Designing a minibinder against a mosquito oxidoreductase domain

A phenylalanine on one of the target's strands sits where a strand and a helix of the binder meet. The target is an oxidoreductase FAD/NAD(P)-binding domain-containing protein from mosquitoes (Culicidae), and the binder is a 65-residue miniprotein. All structures and changes in binding described here are computed, and none is measured.

Target sequence: MLQLIREVLKHSDKDKTKLSLIFANQTEDDILLKPELDDLTARYPDQFKLWYTLDRPKPEWTQGKGFVTDEMIKERLFEPSSTSLVLMCGPPPMVNYACIPALEKLGYPTERTFAY

Starting binder sequence: MSREETERAIAEFLEEDDDEINVIANAQPWPGGEEDPEERAERTADLLEFIIRVLERRAARREAS

Predicted structure:
Amino acid sequence: MLQLIREVLKHSDKDKTKLSLIFANQTEDDILLKPELDDLTARYPDQFKLWYTLDRPKPEWTQGKGFVTDEMIKERLFEPSSTSLVLMCGPPPMVNYACIPALEKLGYPTERTFAY
Amino acid sequence: MSREETERAIAEFLEEDDDEINVIANAQPWPGGEEDPEERAERTADLLEFIIRVLERRAARREAS
Repeated sequence: MLQLIREVLKHSDKDKTKLSLIFANQTEDDILLKPELDDLTARYPDQFKLWYTLDRPKPEWTQGKGFVTDEMIKERLFEPSSTSLVLMCGPPPMVNYACIPALEKLGYPTERTFAY
Repeated sequence: MSREETERAIAEFLEEDDDEINVIANAQPWPGGEEDPEERAERTADLLEFIIRVLERRAARREAS
């Protein structure tokens, strides 16, 4: 399904699109594609913001801890805008009880927020 | 929204002049939830690949020039 979206991107001349990602996991070992994502932050620091948050971090973990919150969204995502999207990919309770309420509180337009 | 409706809406926005994409993702199943863990992981992997393609779009755009 995202491959169809990638084909749409082939026809688009939008080369300025910026991305932010809050990626929630239980442990660091659960982070899918972490080496690739970390490489992208190093290669595209002006286009890609990345924040990991873990439910069960080891003591040395220095990034996010726990569930996604409105404070985390405010700090880590781009500000609400009529030209921006919010995509949510996760268990329905996370989407419905953590993400959507926080996005509404922060003023993200509901017509530009999508659960995947 | 269904998965198909969401993908269609995303594709429509990508054809429009959208500057910023914010993503909140979690590859883990909810304890006691209904989702198959493998399906959740696959959806998450698909979204992460989309992020990679957007950031490396220079190669994809070359086919359009």

The phenylalanine is target Phe23. The binder's strand runs between two target strands, making backbone hydrogen bonds with both, while its first and second helices cover neighbouring hydrophobic surfaces. Each trial makes one or more replacements in the current lead, initially the starting binder, and is compared with it.

The first trial, Thr44Val/Arg53His in the second helix, is predicted to strengthen binding. Valine keeps threonine's branched shape without its hydroxyl, and touches target Cys89 as well as Phe23. Binder Arg53 lies close to the like-charged target Arg6, whereas histidine makes no steady contact here. Better nonpolar packing and relief of repulsion are both plausible causes. The pair is carried into the current lead.

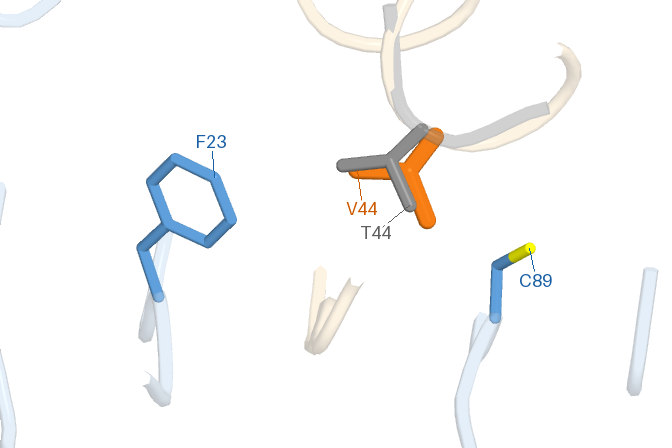
Thr44Val beside target Phe23 and Cys89, with the old side chain gray, the new one orange and target residues blue. Each close-up shows one of several predicted models, with close polar atoms joined by dashes; the text goes by what most predictions agree on, which may be fewer bonds.

With Asp17Gly/Asp19Phe/Asn26Ser, the design ranks about the same. The two loop replacements give up contact with target Thr83. On the binder's strand, serine keeps the backbone bond to target Cys89 and the contact with Met94, but loses Ala24 and Pro91. These contacts may matter little, or the effects may cancel. The set is not kept.

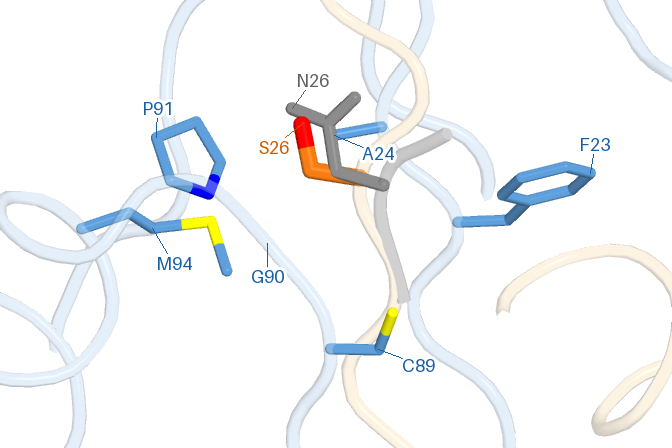
Asn26Ser among target Phe23, Ala24, Cys89, Pro91 and Met94.

Ala11Glu/Leu48His/Ile52Val is expected to give a weaker binder and is dropped. Binder Leu48, in the second helix, rests on target Phe23, Leu32 and Leu33; histidine retains only Leu33 and reaches Glu36. Binder Val52 still meets target Leu40, and binder position 11 trades target Leu4 for Val8. A polar ring in place of a well-packed leucine is the likeliest cost.

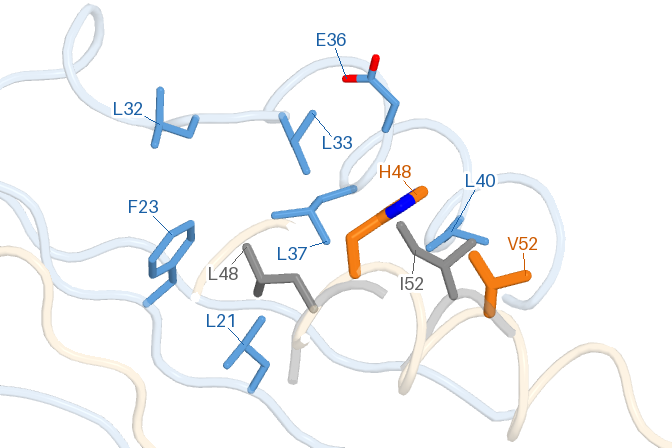
Leu48His and Ile52Val near target Phe23, Leu32, Leu33, Glu36 and Leu40.

Glu15Pro/Ala25Gly/Glu56Ala leaves predicted binding essentially unchanged. Glycine preserves the strand's backbone bonds to target Ile22 and Ala24 but has no methyl group to lay against Phe23. Proline loses target Val8, and binder position 56 only grazes the target before and after. The binder also shifts its pose, which obscures the individual effects. The current lead stays.

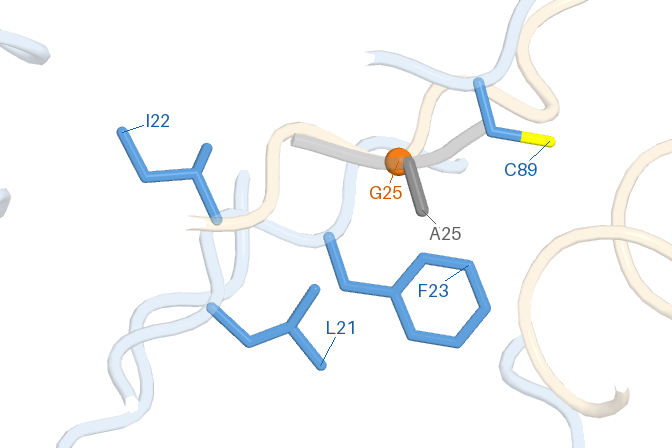
Ala25Gly beside target Leu21, Ile22, Phe23 and Cys89.

The next trial, Glu16Asp/Val23Ala/Leu48Thr, ranks worse and is discarded. Binder Asp16 keeps the backbone hydrogen bond to target Lys14. Ala23 remains paired within the sheet but no longer touches target Leu21. Binder Thr48 meets target Leu33 and Leu37 while leaving Phe23 and Leu32, again suggesting that this patch prefers leucine to a polar residue, though the replacements cannot be separated.

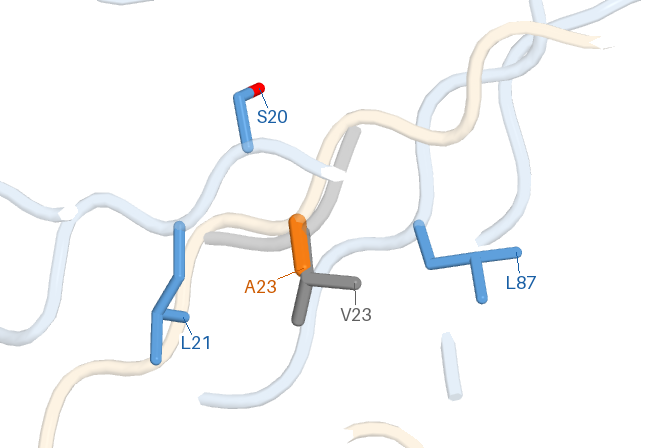
Val23Ala near target Ser20, Leu21 and Leu87.

Asp19Leu, in the loop leading into the binder's strand, makes the modelled interaction stronger. Aspartate hydrogen bonds to target Thr83 and Lys18. Leucine gives up Thr83, keeps the backbone pairing with Lys18 and adds a backbone hydrogen bond to Thr17. Because it is made alone, this replacement earns the credit, perhaps by letting the loop settle differently. Phenylalanine here brought no gain, but was accompanied by other changes. Leu19 joins the current lead.

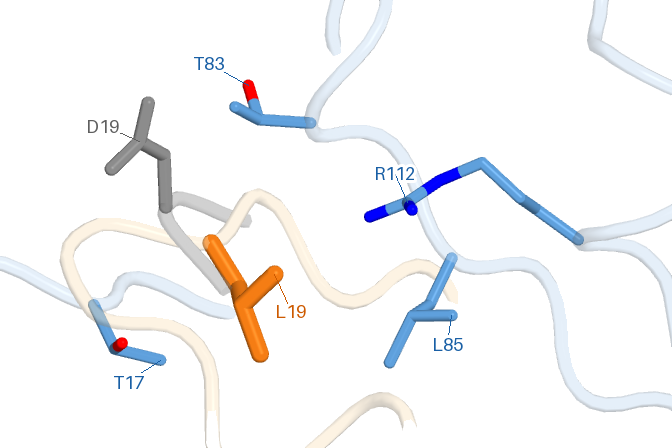
Asp19Leu among target Thr17, Thr83, Leu85 and Arg112.

Val23Ala/Ser65Gln is expected to hurt. Alanine keeps both the backbone bonds and the contact with target Leu21, and the binder's terminal residue has no steady partner in either form. Elsewhere, binder Glu7 loses its hydrogen bonds to target Met1 and Tyr116. The contacts at the replaced positions do not explain the result, and neither replacement is kept.

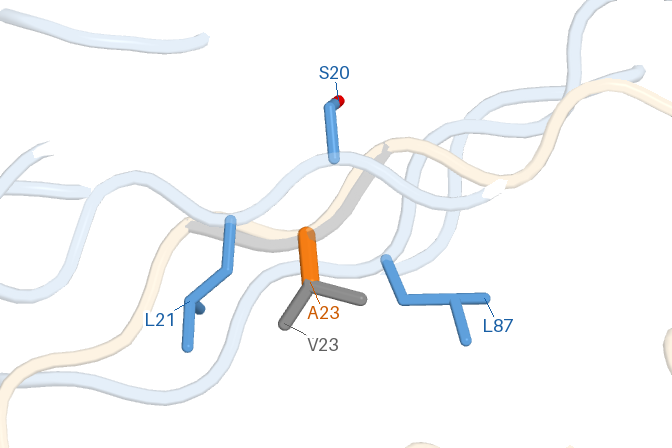
Val23Ala with target Ser20, Leu21 and Leu87.

Leu48Gln/His53Tyr is predicted to weaken binding greatly and is rejected. Binder Gln48 only brushes target Leu32, abandoning Phe23 and Leu33. Binder His53, which in the current lead touches target Ile5, becomes a tyrosine with no steady contact. Both may contribute, but every polar residue tried at binder position 48 has now lost Phe23 and accompanied a worse ranking.

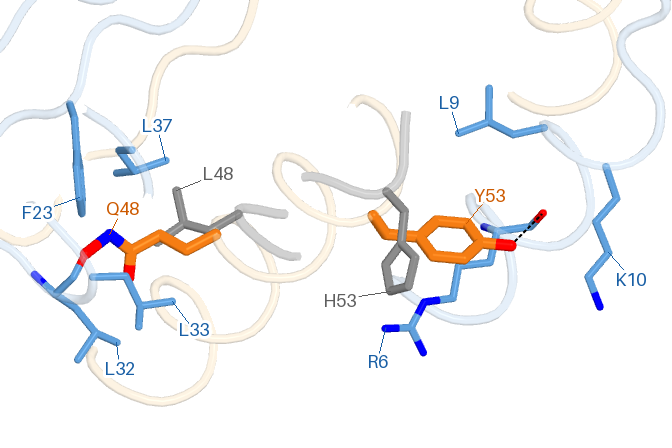
Leu48Gln and His53Tyr near target Arg6, Leu9, Phe23, Leu32 and Leu33.

Under Ala11Leu/Val23Ala the modelled interaction gets weaker. In the first helix, leucine reaches target Leu4 and Glu7 in place of Gln3, while binder Leu14 loses those same two partners and its backbone bond to target His11. Binder Ala23 keeps valine's contacts. The larger residue at position 11 may simply displace its neighbour, although the alanine could also be responsible. The current lead stands.

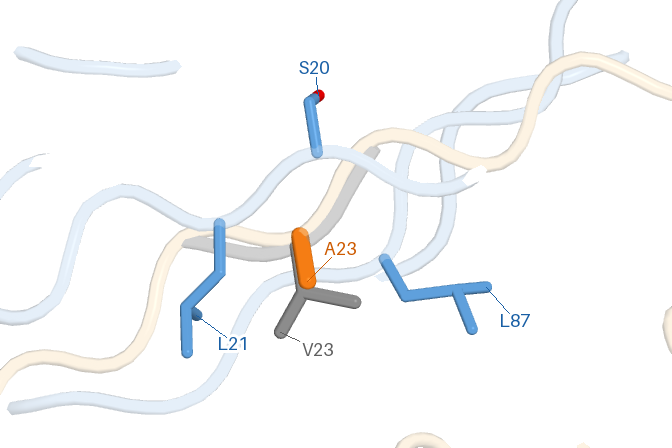
Val23Ala and the surrounding target residues Ser20, Leu21 and Leu87.

Ile21Val/Arg40Gln/His53Arg ranks worse and is set aside. On the strand, the shorter valine keeps target Leu19 and gains Leu87 but loses Thr17 and Leu85. Binder Gln40 still lies against target Gly90 and Pro91, and the restored Arg53 touches target Ile5 as histidine does. Reduced hydrophobic bulk at binder position 21 is one possible cause, and the returning positive charge at 53 another.

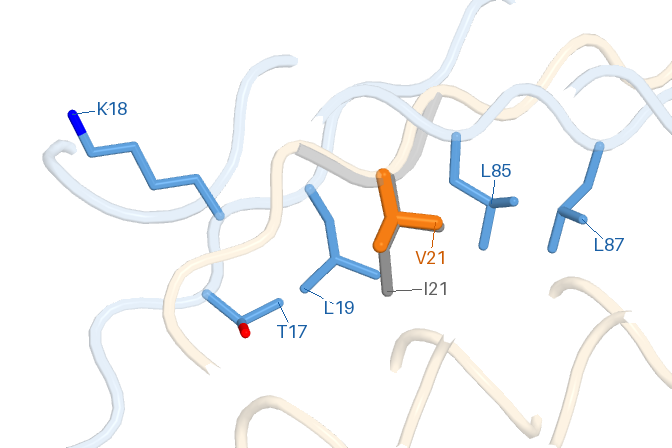
Ile21Val among target Thr17, Leu19, Leu85 and Leu87.

Met1Gln/Ala27Asn makes no appreciable difference to predicted binding. The binder's first residue has no steady contact either way. Just beyond the strand, alanine hardly meets target Ala24, whereas asparagine pairs with its backbone and hydrogen bonds to Asn25. Added hydrogen bonds need not pay, since polar groups must shed water to form them. The pair is not adopted.

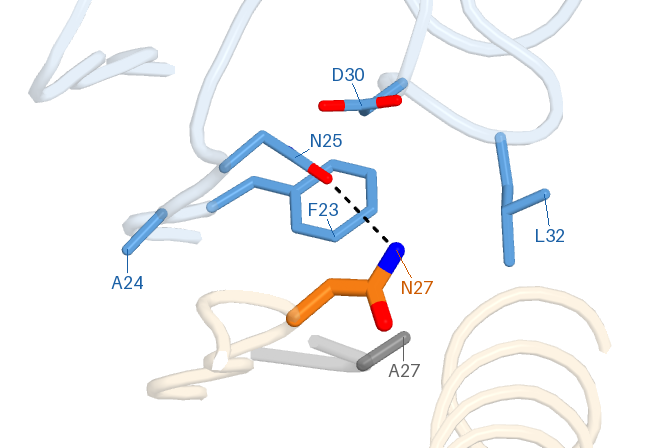
Ala27Asn near target Ala24, Asn25, Asp30 and Leu32.

Asn22His/Val23Trp, in the middle of the strand, is expected to make a weaker binder. Histidine touches more of the target, including Ser84 and Tyr108, but loses asparagine's hydrogen bonds to the backbone of target Phe78 and Leu85. Tryptophan reaches target Leu87 and Tyr116, and binder Glu7 loses its hold on Tyr116. The rings may crowd a confined site despite their extra contacts. Both are dropped.

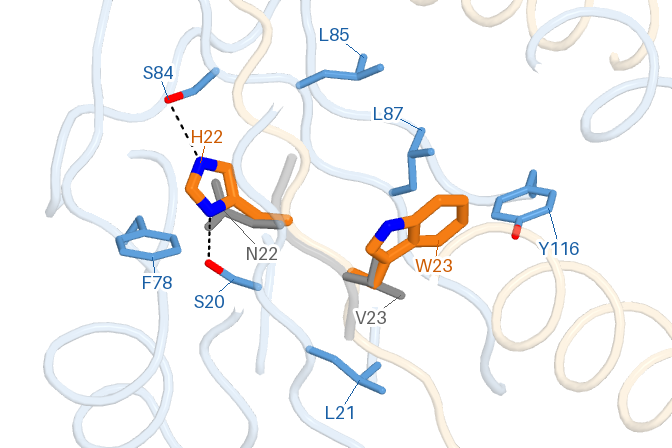
Asn22His and Val23Trp among target Ser20, Leu21, Phe78, Ser84, Leu87 and Tyr116.

Glu15Phe/Ala25Phe is predicted to weaken binding and is not retained. Binder Phe15 removes a like-charge pairing with target Glu7 and touches Val8, while binder Phe25 adds target Cys89 to its contact with Phe23. Both look helpful locally, so these contacts do not account for the outcome. The first helix rearranges its contacts, which may reflect difficulty accommodating the added bulk.

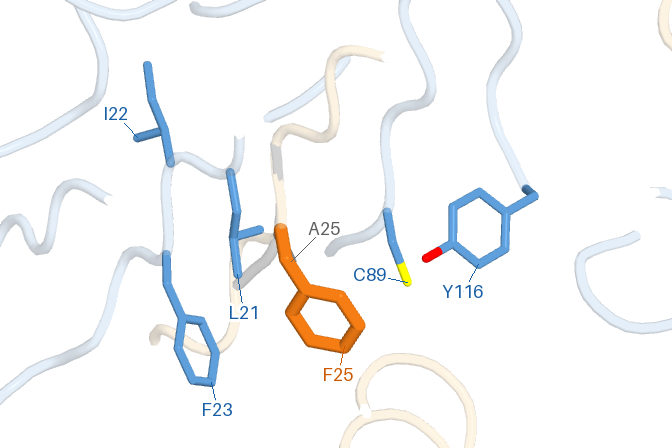
Ala25Phe beside target Leu21, Phe23, Cys89 and Tyr116.

With Ile10Leu/Asn22Gln the design ranks worse, and the current lead is unchanged. Binder Leu10 keeps target Leu87 and Phe114, exchanging Leu4 for Ile5 and Leu85. Glutamine maintains the strand pairing but loses the hydrogen bonds to target Ser20 and the Phe78 backbone. Histidine also lost the Phe78 bond, suggesting that asparagine's shorter reach places its amide particularly well.

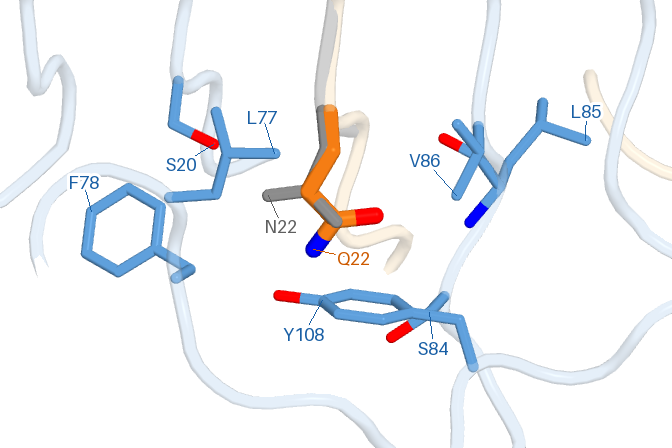
Asn22Gln among target Ser20, Leu77, Phe78, Leu85 and Tyr108.

The modelled interaction gets weaker with Val23Asp/Arg40Tyr/Glu56Val, which is discarded. Aspartate keeps the backbone bonds but puts a charge against target Leu21, probably a costly place for it. Binder Tyr40 adds a contact with target Pro92. Binder Val56 gives up the salt bridge that glutamate makes to target Arg43 in the current lead, another possible cost.

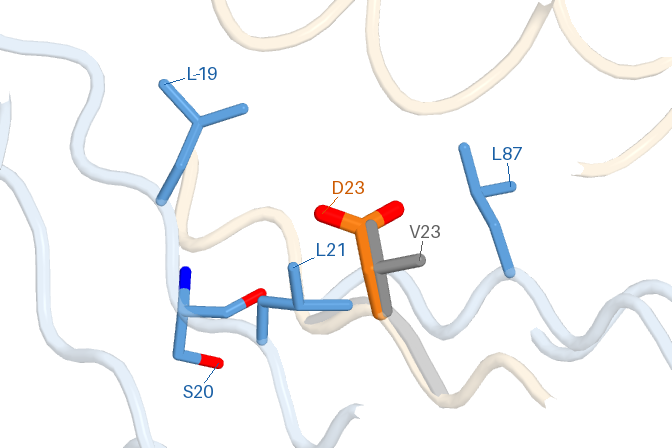
Val23Asp near target Leu19, Ser20, Leu21 and Leu87.

Thr6Ile/Val54Leu ranks far worse and is rejected. Binder Ile6 touches target Phe114 as threonine does. In the second helix, leucine keeps target Leu19 and exchanges Val8 for Leu9 and Thr17, while binder Glu7 loses target Met1 and Tyr116. The longer side chain may disturb how the helices sit, but the contacts do not explain so large a change.

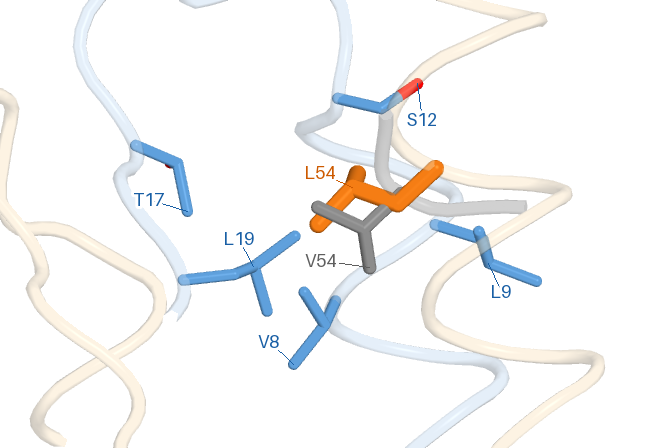
Val54Leu among target Val8, Leu9, Thr17 and Leu19.

Asn26Ser/Ala27Asn/Leu47Phe is expected to help. In the second helix, binder Leu47 touches only target Tyr116, whereas phenylalanine also spreads over Leu87, Met88 and Cys89. Binder Ser26 again loses target Ala24 and Pro91, and Asn27 pairs with the Ala24 backbone. Since those two replacements appeared in neutral trials, the aromatic ring is the likeliest contributor, though it is never tested alone. All three enter the current lead.

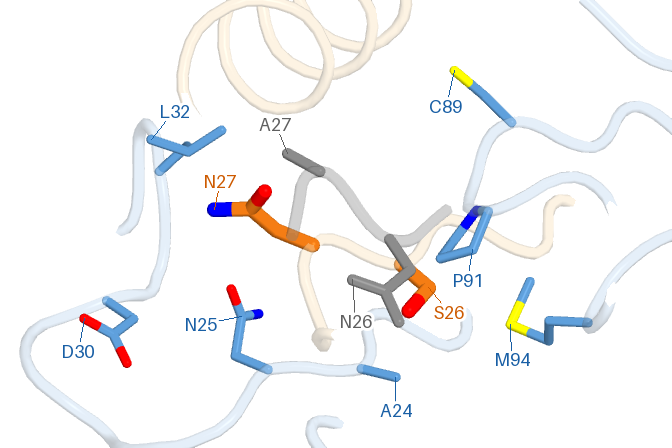
Asn26Ser and Ala27Asn near target Ala24, Asn25, Cys89, Pro91 and Met94.

Phe13Ile/Val23Ala is predicted to strengthen binding and is carried forward. In the first helix, isoleucine retains phenylalanine's contacts with target Leu85, Arg112 and Phe114. Alanine keeps target Leu21 and releases Leu19. Binder Glu7 loses target Tyr116, which binder Phe50 now touches, so that loss is not always harmful. Val23Ala previously accompanied worse rankings; it may fit better now that binder Phe47 is present, or Phe13Ile may outweigh its cost.

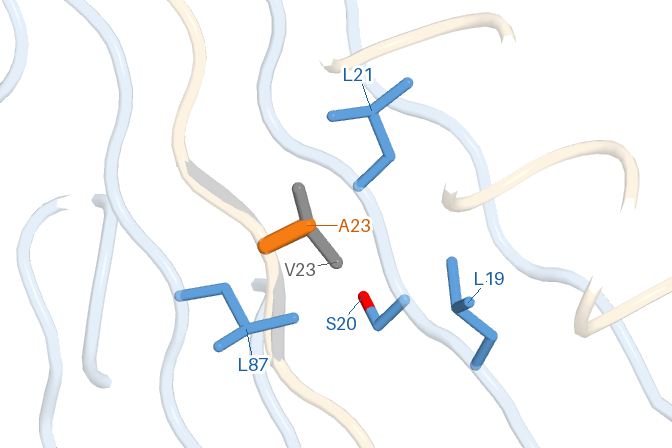
Val23Ala beside target Leu19, Ser20, Leu21 and Leu87.

This design is the best overall. It carries Phe13Ile/Asp19Leu/Val23Ala/Asn26Ser/Ala27Asn/Thr44Val/Leu47Phe/Arg53His, ranks far better than the starting binder and has a confidently predicted interface.

Final binder sequence: MSREETERAIAEILEEDDLEINAIASNQPWPGGEEDPEERAERVADFLEFIIHVLERRAARREAS

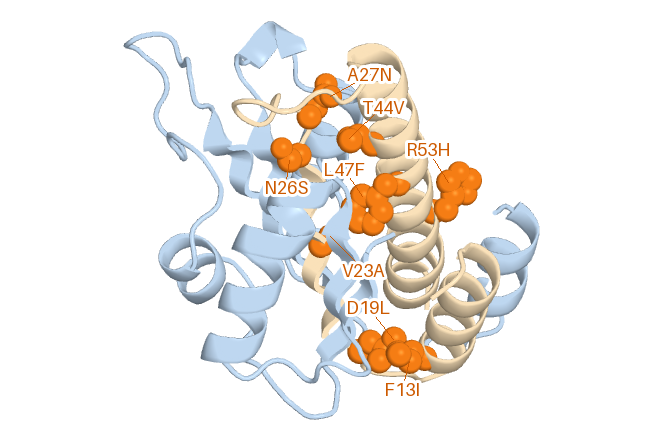
The final complex, with the target pale blue, the binder pale orange and side chains that differ from the start shown as orange spheres.

The predictions favor a binder strand that pairs with target Lys18 to Ala24 on one side and Thr83 to Cys89 on the other. On the binder, they favor leucine at 19, isoleucine at 21 against target Leu19 and Leu85, and asparagine at 22 to reach the target Phe78 backbone. Binder positions 23 and 25 appear to need small, uncharged side chains. Binder Ile24, never varied, lies among target Val68, Ile73 and Leu77.

The helices supply mostly nonpolar packing. The favored arrangement has binder Val44 and Leu48 on target Phe23 and Leu32, binder Phe47 across target Leu87, Cys89 and Tyr116, and binder Ile10 and Ile13 on target Phe114. It also keeps histidine at binder position 53, valine at 54, and binder Glu56 paired with target Arg43.

The predictions argue against polar residues at binder position 48, charge at 23, longer or bulkier residues at 22, and large rings at 23 or 25, and they suggest caution with arginine at 53 or added bulk at 54. Apart from Asp19Leu, these preferences are inferred from combined replacements. Across them, a side chain that fits its surroundings appears to serve better than one that merely touches more of the target.